# Mutations in an antibody Fv designed against ThiS

Target, the sulfur carrier protein ThiS from Rheinheimera: MSEKIDIYLNGDRLQVAVGIDLQQLQQQFAADQQVAIALNTEIMPRRCWPERVLQARDQVLIFNLVAGG

Starting Fv: VH: QVQLVQSGGGVVQPRRSLRLSCAASGFTFNLMRMHWVRQAPGKGLEWVAVISGVGGDTYYADSVKGRFTVSRDNSKNTLYLQMNSLRAEDTSVYYCARVEPLNISPGEAVQVLDTWGQGTLVTVSS VL: QPVLTQPPSASGSPGQRVTISCSGSSSNFGSTDVNWYQQLPGTAPKLLIYSNNNRPSGVPDRFSGSKSGTSASLAISGLQSEDEAVYYCAADDESSPYIVVFGGGTKLTVL

Modelled complex:
């Protein structure tokens, strides 16, 4: 079985597989949404999401970009 | 625009049930911690229940534990409060509220209820 | 667990400065931040001050907050008639960070 780690997503504890990256997390929880991501207070550009592997206790904020009219 | 629109209130007899709805728009609902807060006529605010954004955890005030159930349907962007075995003291305006995610930090964080629904009156009367 | 204590009422004349206190009698509130909510007559509460002293967008700068130990204060300078409302302080319960505790509310009357 894959090992798991605890992270925080919008302040809620979430157990995820070791090795998960920000793109995978975004696809699981906010697919098809225009969002920004902060990791440990740093805004993460979209191009960096597939490269940033999460660690235990990482603080992830996913929040909407303003929807256009 | 972030918005919470409530429905489902009314007049109901004691020991009956009622389900309140809180429809969300303008944000990623499935990620947001949500609360129910009530206010008896002429009284102050009383916290009722919370449901986590992810993880499915729920917590209740002692006054409602075992009788009320908070739930969500993320496909409909809707928060619910199922109220069973209603009592006269449950008569209140019920508000749903969203926790602002940017102010959730370990240690010294406090839950910021940045958006509130308009309120739904529940009257429990025989 | 102890509740947050607020005076039940406060009053002031237009242009004056009014303060509303919020105190806890236990450690539940000494280790956490305090928010303030404004409830205008017949409406839902609205976030006024968060994390002791921060104003959300749209809240005038005549509203300010502070906290020292287990005591918090909301100040309203340049009081206006539209400030007539009930003001609630709130904090997270120390024993469970998911639980919110509200003060009893302070009804502000503008004379």
């Amino acid at each position: 079985m894959s090992e798991k780690i605890d992270i925080y997503l919008n302040g809620d504890r979430l157990q995820v597989a070791v090795g998960i990256d920000l793109q995978q997390l975004q696809q699981q929880f906010a697919a098809d949404q225009q969002v920004a991501i902060a990791l440990n207070t740093e805004i993460m550009p979209r191009r960096c999401w597939p490269e940033r592997v999460l660690q235990a206790r990482d603080q992830v904020l996913i929040f909407n970009l303003v929807a256009g009219g | 625009q972030v918005q919470l629109v409530q429905s489902g209130g009314g007049v109901v007899q004691p020991r009956r049930s009622l389900r309140l709805s809180c429809a969300a728009s303008g944000f990623t609902f499935n990620l947001m911690r949500m609360h129910w807060v009530r206010q008896a006529p002429g009284k102050g605010l009383e916290w009722v229940a919370v449901i986590s954004g992810v993880g499915g955890d729920t917590y209740y005030a002692d006054s409602v534990k075992g009788r009320f159930t908070v739930s969500r349907d993320n496909s409909k962007n809707t928060l619910y409060l199922q109220m069973n075995s209603l009592r006269a003291e449950d008569t209140s305006v019920y508000y749903c509220a969203r926790v602002e995610p940017l102010n959730i930090s370990p240690g010294e964080a406090v839950q910021v209820l940045d958006t509130w629904g308009q309120g739904t009156l529940v009257t429990v009367s025989s | 667990q102890p509740v947050l204590t607020q005076p039940p009422s406060a009053s002031g004349s237009p242009g004056q400065r009014v303060t509303i206190s919020c105190s806890g009698s236990s450690s539940n509130f000494g280790s956490t931040d305090v928010n303030w909510y404004q409830q205008l007559p017949g409406t839902a509460p609205k976030l006024l001050i968060y994390s002791n002293n921060n104003r959300p967008s749209g809240v005038p700068d005549r509203f300010s907050g502070s906290k020292s130990g287990t005591s918090a204060s909301l100040a309203i300078s340049g009081l206006q008639s539209e400030d007539e409302a009930v003001y609630y302080c709130a904090a997270d319960d120390e024993s469970s960070p998911y639980i919110v505790v509200f003060g009893g509310g302070t009804k502000l009357t503008v004379l």

The site spanned the strand and loop residues Leu9 to Arg13, helical Phe29 and its neighbors, Ala38 to Ile43, and Leu61 to Asn64. Antibody residues are labeled heavy or light, and unlabeled residues belong to the target. Numbering is sequential along each chain.

All structures and binding outcomes here were computed, and none was measured experimentally. Each round was compared with the template, the best design up to that point.

## Round 1: heavy Ala109→Tyr

Heavy Ala109, in CDR-H3, had no assignable contacts because the starting Fv could not be placed reliably. Predicted affinity increased, and the mutant became the template. The tyrosine lay against Ile43 and Phe63, probably covering a hydrophobic patch beyond alanine's reach.

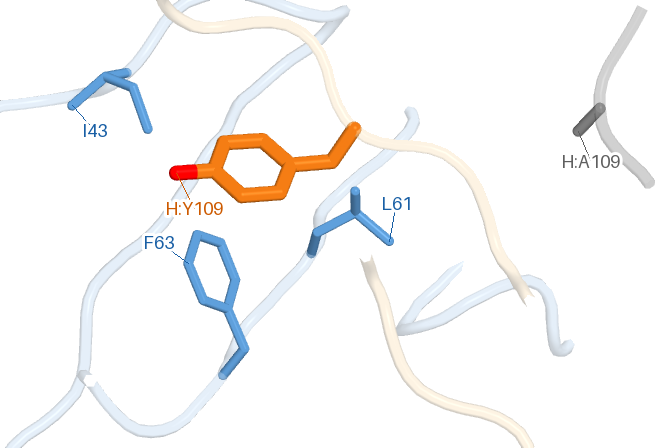
Heavy Ala109→Tyr near Ile43, Leu61 and Phe63, with the old binder overlaid on the new pose (old side chain gray, new orange, target blue). In every panel, a dashed line is a polar contact in that particular model; the text goes by what most predictions agree on, which may be fewer bonds.

## Round 2: heavy Val54→Tyr, light Tyr98→Leu

Heavy Val54 (CDR-H2) nestled among Leu9, Asp12, Leu14 and Phe29, while light Tyr98 (CDR-L3) hydrogen-bonded to Asp12. The pair ranked far lower and was discarded. No reliable pose remained, perhaps because tyrosine crowded the valine's niche, leucine could not hydrogen-bond to Asp12, or both.

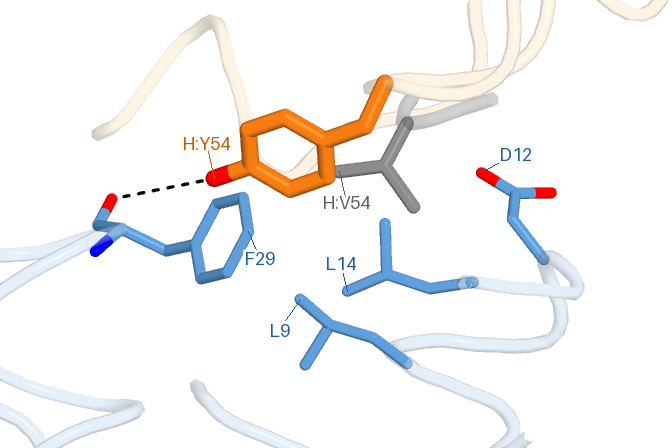
Heavy Val54→Tyr with Leu9, Asp12, Leu14 and Phe29.

## Round 3: heavy Met32→Tyr, heavy Asn103→Pro

Heavy Met32 (CDR-H1) grazed Asn10 and Ile62, and heavy Asn103 (CDR-H3) made no lasting contact. The mutations gave a predicted gain, and both were kept. The tyrosine hydrogen-bonded to the side chain and backbone of Asn64, a plausible cause, although the proline may have helped from outside the interface by stiffening its loop.

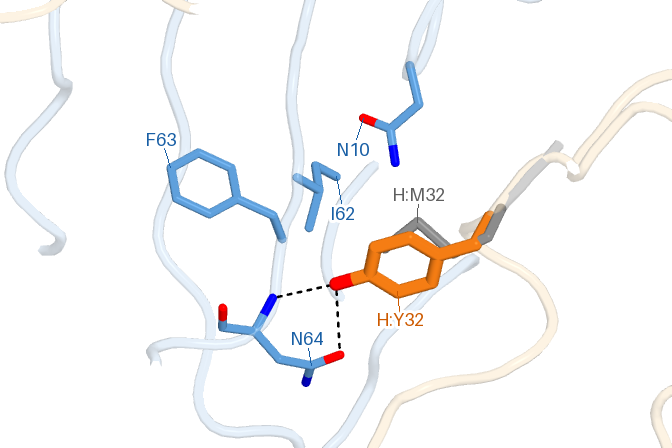
Heavy Met32→Tyr with Asn10, Ile62, Phe63 and Asn64.

## Round 4: heavy Gly55→Thr, light Tyr98→Lys

Heavy Gly55 (CDR-H2) brushed Arg13, and light Tyr98 hydrogen-bonded to Asp12. This design came out ahead in the prediction and became the template. Asp12 now formed a salt bridge with the lysine, lay against the threonine and gained a hydrogen bond from heavy Ser52. Charge pairing probably helped, but neither mutation was tested alone.

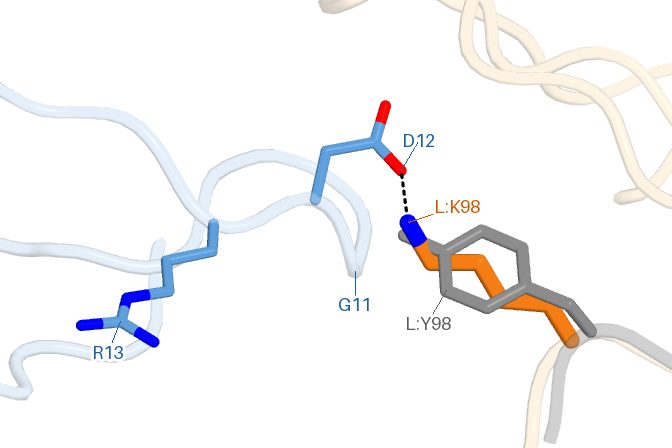
Light Tyr98→Lys with Gly11, Asp12 and Arg13.

## Round 5: heavy Tyr32→Phe, light Lys98→Tyr

Heavy Tyr32 rested against Phe63 and Asn64 and hydrogen-bonded to the latter, while light Lys98 paired with Asp12. A large predicted loss followed, and the template stood. Phenylalanine, lacking the hydroxyl, kept only Phe63, and the salt bridge gave way to a hydrogen bond. Either change could have been responsible.

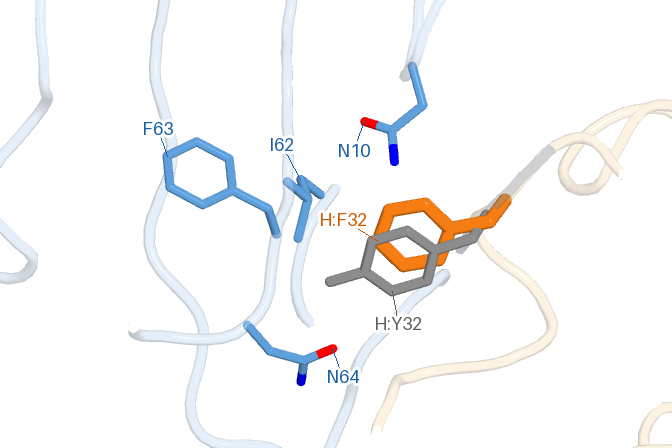
Heavy Tyr32→Phe with Asn10, Ile62, Phe63 and Asn64.

## Round 6: heavy Phe27→Tyr, heavy Gly53→Ser, heavy Glu108→Asn

Heavy Phe27 (CDR-H1) skimmed Asn64, heavy Gly53 (CDR-H2) skimmed Asp12, and heavy Glu108 (CDR-H3) leaned on Thr41. The set was predicted to be tolerated, with no clear gain, and was not adopted. The tyrosine and asparagine kept their predecessors' contacts. New backbone hydrogen bonds to Asp12, including the serine's, may have been offset by heavy Leu31 leaving Phe29.

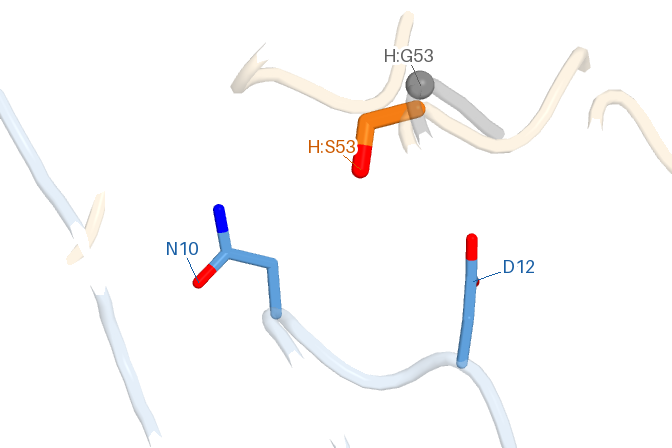
Heavy Gly53→Ser with Asn10 and Asp12.

## Round 7: heavy Phe27→Val, heavy Gly107→Ala

Heavy Phe27 lightly contacted Asn64, and heavy Gly107 (CDR-H3) passed close to Thr41, Glu42 and Ile43. Predicted affinity decreased sharply, so neither mutation was kept. The valine met Asn64 and the alanine backbone bonded to Gln59, but the Fv shifted, taking heavy Tyr32 and heavy Pro101 off Phe63. The loop may have needed glycine's flexibility, or CDR-H1 its aromatic support.

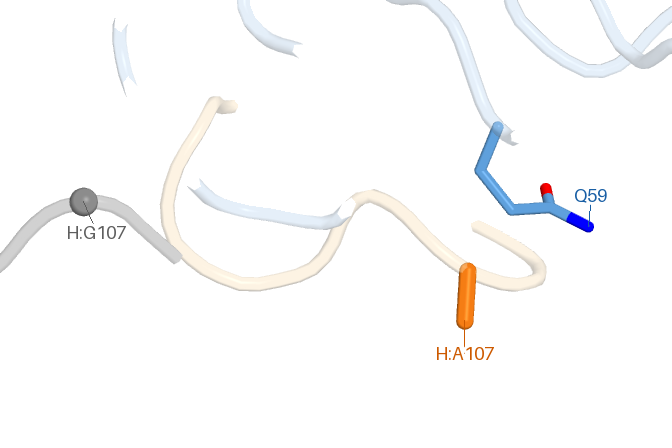
Heavy Gly107→Ala near Gln59, with the old binder overlaid on the new pose.

## Round 8: heavy Tyr32→His

Heavy Tyr32 engaged both Phe63 and Asn64. Its replacement was predicted to be severely damaging and was rejected. Histidine held no stable target contact, suggesting that a shorter polar ring could not match tyrosine's reach.

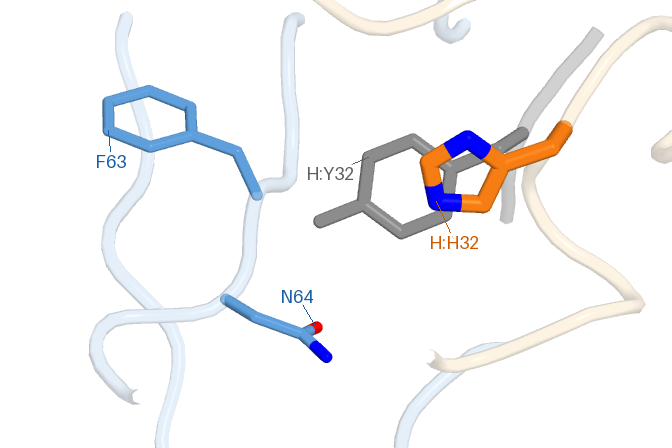
Heavy Tyr32→His with Phe63 and Asn64.

## Round 9: heavy Arg33→Gly

Heavy Arg33 (CDR-H1) hydrogen-bonded to the Asn10 backbone. The mutant ranked lower, leaving the template in place. Glycine lost touch with the target, so this position probably benefited from a side chain able to reach the Asn10 to Asp12 turn.

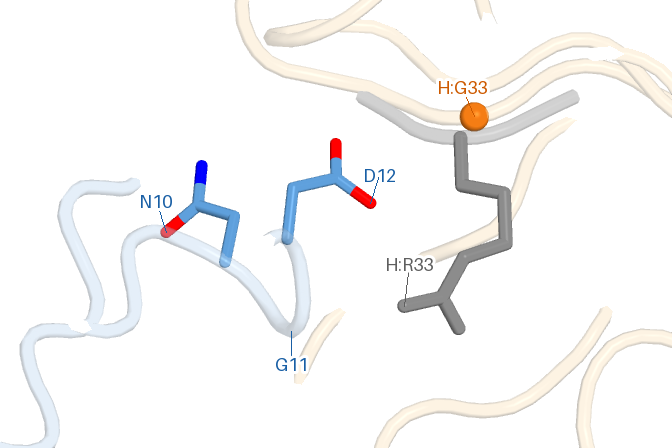
Heavy Arg33→Gly with Asn10, Gly11 and Asp12.

## Round 10: heavy Tyr32→Phe, heavy Tyr109→Ala

Heavy Tyr32 contacted Phe63 and Asn64, while heavy Tyr109 covered Ile43, Leu61 and Phe63. The design came out far behind in the prediction and was dropped. It could not be placed with confidence, like the starting Fv, which also had alanine at heavy 109. Losing that ring and the other tyrosine's hydroxyl probably weakened neighboring anchors.

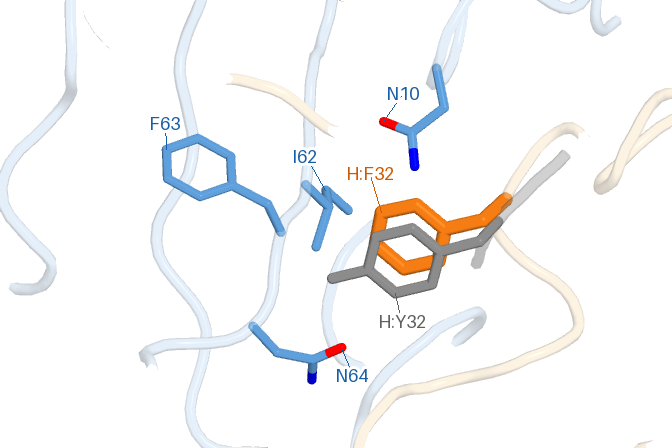
Heavy Tyr32→Phe with Asn10, Ile62, Phe63 and Asn64.

## Round 11: heavy Phe27→Leu, light Lys98→Ile

Heavy Phe27 sat at the edge of Asn64, and light Lys98 formed the Asp12 salt bridge. The predicted loss was large, and the template was retained. Isoleucine made no lasting contact, leucine only grazed Gln33 and Asn64, and heavy Thr28 lost hydrogen bonds to both. The missing charge and a disturbed CDR-H1 were each plausible causes.

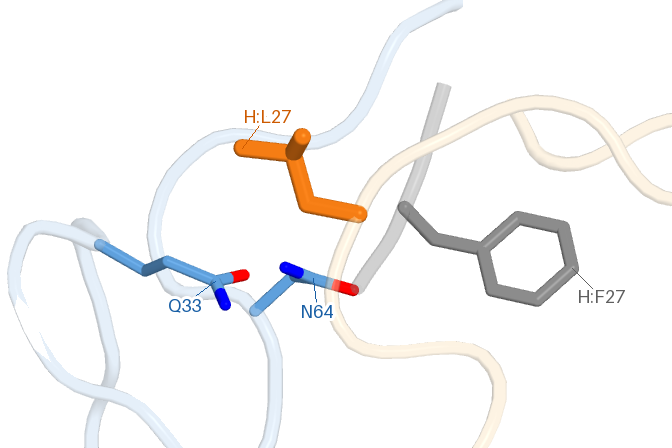
Heavy Phe27→Leu with Gln33 and Asn64.

## Round 12: heavy Leu31→Trp, heavy Gly107→Pro

Heavy Leu31 (CDR-H1) fitted against Phe29, Ala30 and Ile62, with its backbone bonded to Asn10. Heavy Gly107 skirted Thr41 to Ile43. The pair ranked much lower and was set aside. Tryptophan spread to Gln33, Val35, Phe63 and Asn64, and proline met Tyr8, Gly11 and Gln59. However, the pose moved and heavy Tyr32 left Phe63, so the added contacts apparently came at the expense of fit.

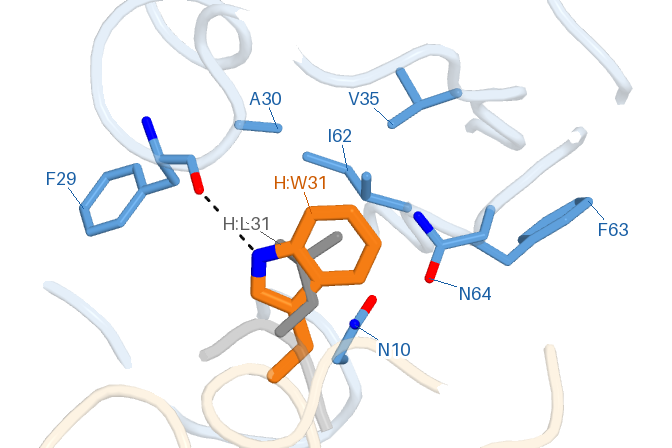
Heavy Leu31→Trp with Asn10, Phe29, Ala30, Val35 and Ile62 to Asn64.

## Round 13: heavy Arg33→Tyr

Heavy Arg33 bonded to the Asn10 backbone. Predicted affinity was essentially unchanged, and the template stayed. Tyrosine instead lay against Asp12 and hydrogen-bonded to it, while heavy Val54 lost Leu14, apparently an even trade.

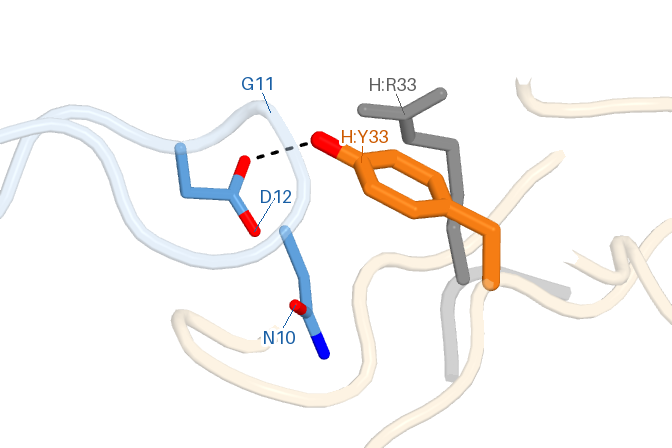
Heavy Arg33→Tyr with Asn10, Gly11 and Asp12.

## Round 14: heavy Arg33→Tyr, heavy Pro101→Val, heavy Leu113→Ile

Heavy Arg33 again reached Asn10. In CDR-H3, heavy Pro101 touched Phe63 and heavy Leu113 had no stable target contact. The combination was predicted to be advantageous and became the template. Tyrosine engaged Asp12, valine kept Phe63, isoleucine stayed off the target, and heavy Tyr109 extended to Ala38. Since heavy Arg33→Tyr alone had been neutral, the gain probably involved one or both CDR-H3 mutations, perhaps by resettling that loop.

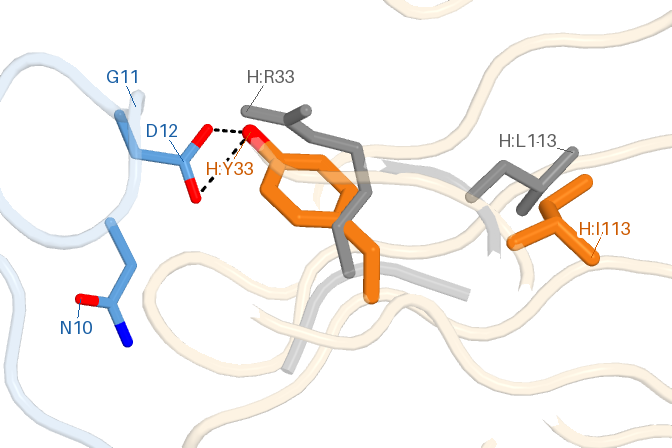
Heavy Arg33→Tyr and heavy Leu113→Ile, with target Asn10, Gly11 and Asp12.

## Round 15: heavy Phe27→Pro, heavy Thr55→Glu

Heavy Phe27 brushed Asn64, and heavy Thr55 rested against Asp12. Predicted affinity decreased steeply, and both mutations were rejected. Proline contacted Gln33, while heavy Thr28 lost hydrogen bonds to Gln33 and Asn64. Glutamate stayed beside Asp12 and bonded to it through the backbone. Loop distortion, repulsion between like charges, or both may explain the loss.

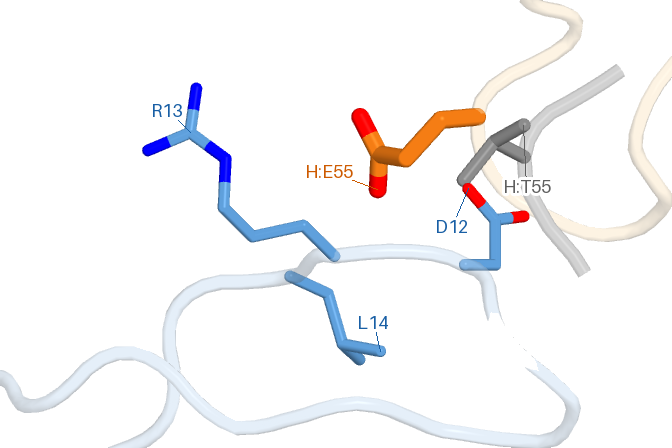
Heavy Thr55→Glu with Asp12, Arg13 and Leu14.

## The final design

The round 14 design was the best overall, ranking far higher than the start, with a confidently predicted interface. It carried heavy Tyr32, Tyr33, Thr55, Val101, Pro103, Tyr109 and Ile113, together with light Lys98.

Final Fv: VH: QVQLVQSGGGVVQPRRSLRLSCAASGFTFNLYYMHWVRQAPGKGLEWVAVISGVTGDTYYADSVKGRFTVSRDNSKNTLYLQMNSLRAEDTSVYYCARVEVLPISPGEYVQVIDTWGQGTLVTVSS VL: QPVLTQPPSASGSPGQRVTISCSGSSSNFGSTDVNWYQQLPGTAPKLLIYSNNNRPSGVPDRFSGSKSGTSASLAISGLQSEDEAVYYCAADDESSPKIVVFGGGTKLTVL

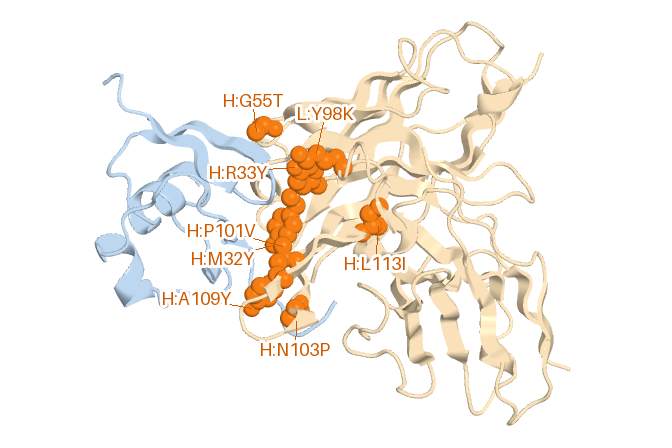
The final complex, with the target pale blue, the binder pale orange and side chains that differ from the start as orange spheres.

## What the predictions favored against ThiS

The predictions favored a large aromatic residue, heavy Tyr109, over the hydrophobic patch of Ala38, Ile43, Leu61 and Phe63, with heavy Val101 alongside. At Asn64 they favored heavy Tyr32, offering both a ring and a hydroxyl, supported by hydrogen bonds from heavy Thr28. Asp12 was best matched by a positive charge, light Lys98, and hydrogen-bond donors at heavy 33 and 52. Aliphatic heavy Leu31 and heavy Val54 suited the surface around Phe29.

Single mutations argued against histidine at heavy 32 and glycine at heavy 33. Less certainly, because they were tested only in combination, the predictions disfavored phenylalanine at heavy 32, bulky rings at heavy 31 or 54, an acid at heavy 55, uncharged residues at light 98, nonaromatic residues at heavy 27, and replacement of heavy Gly107.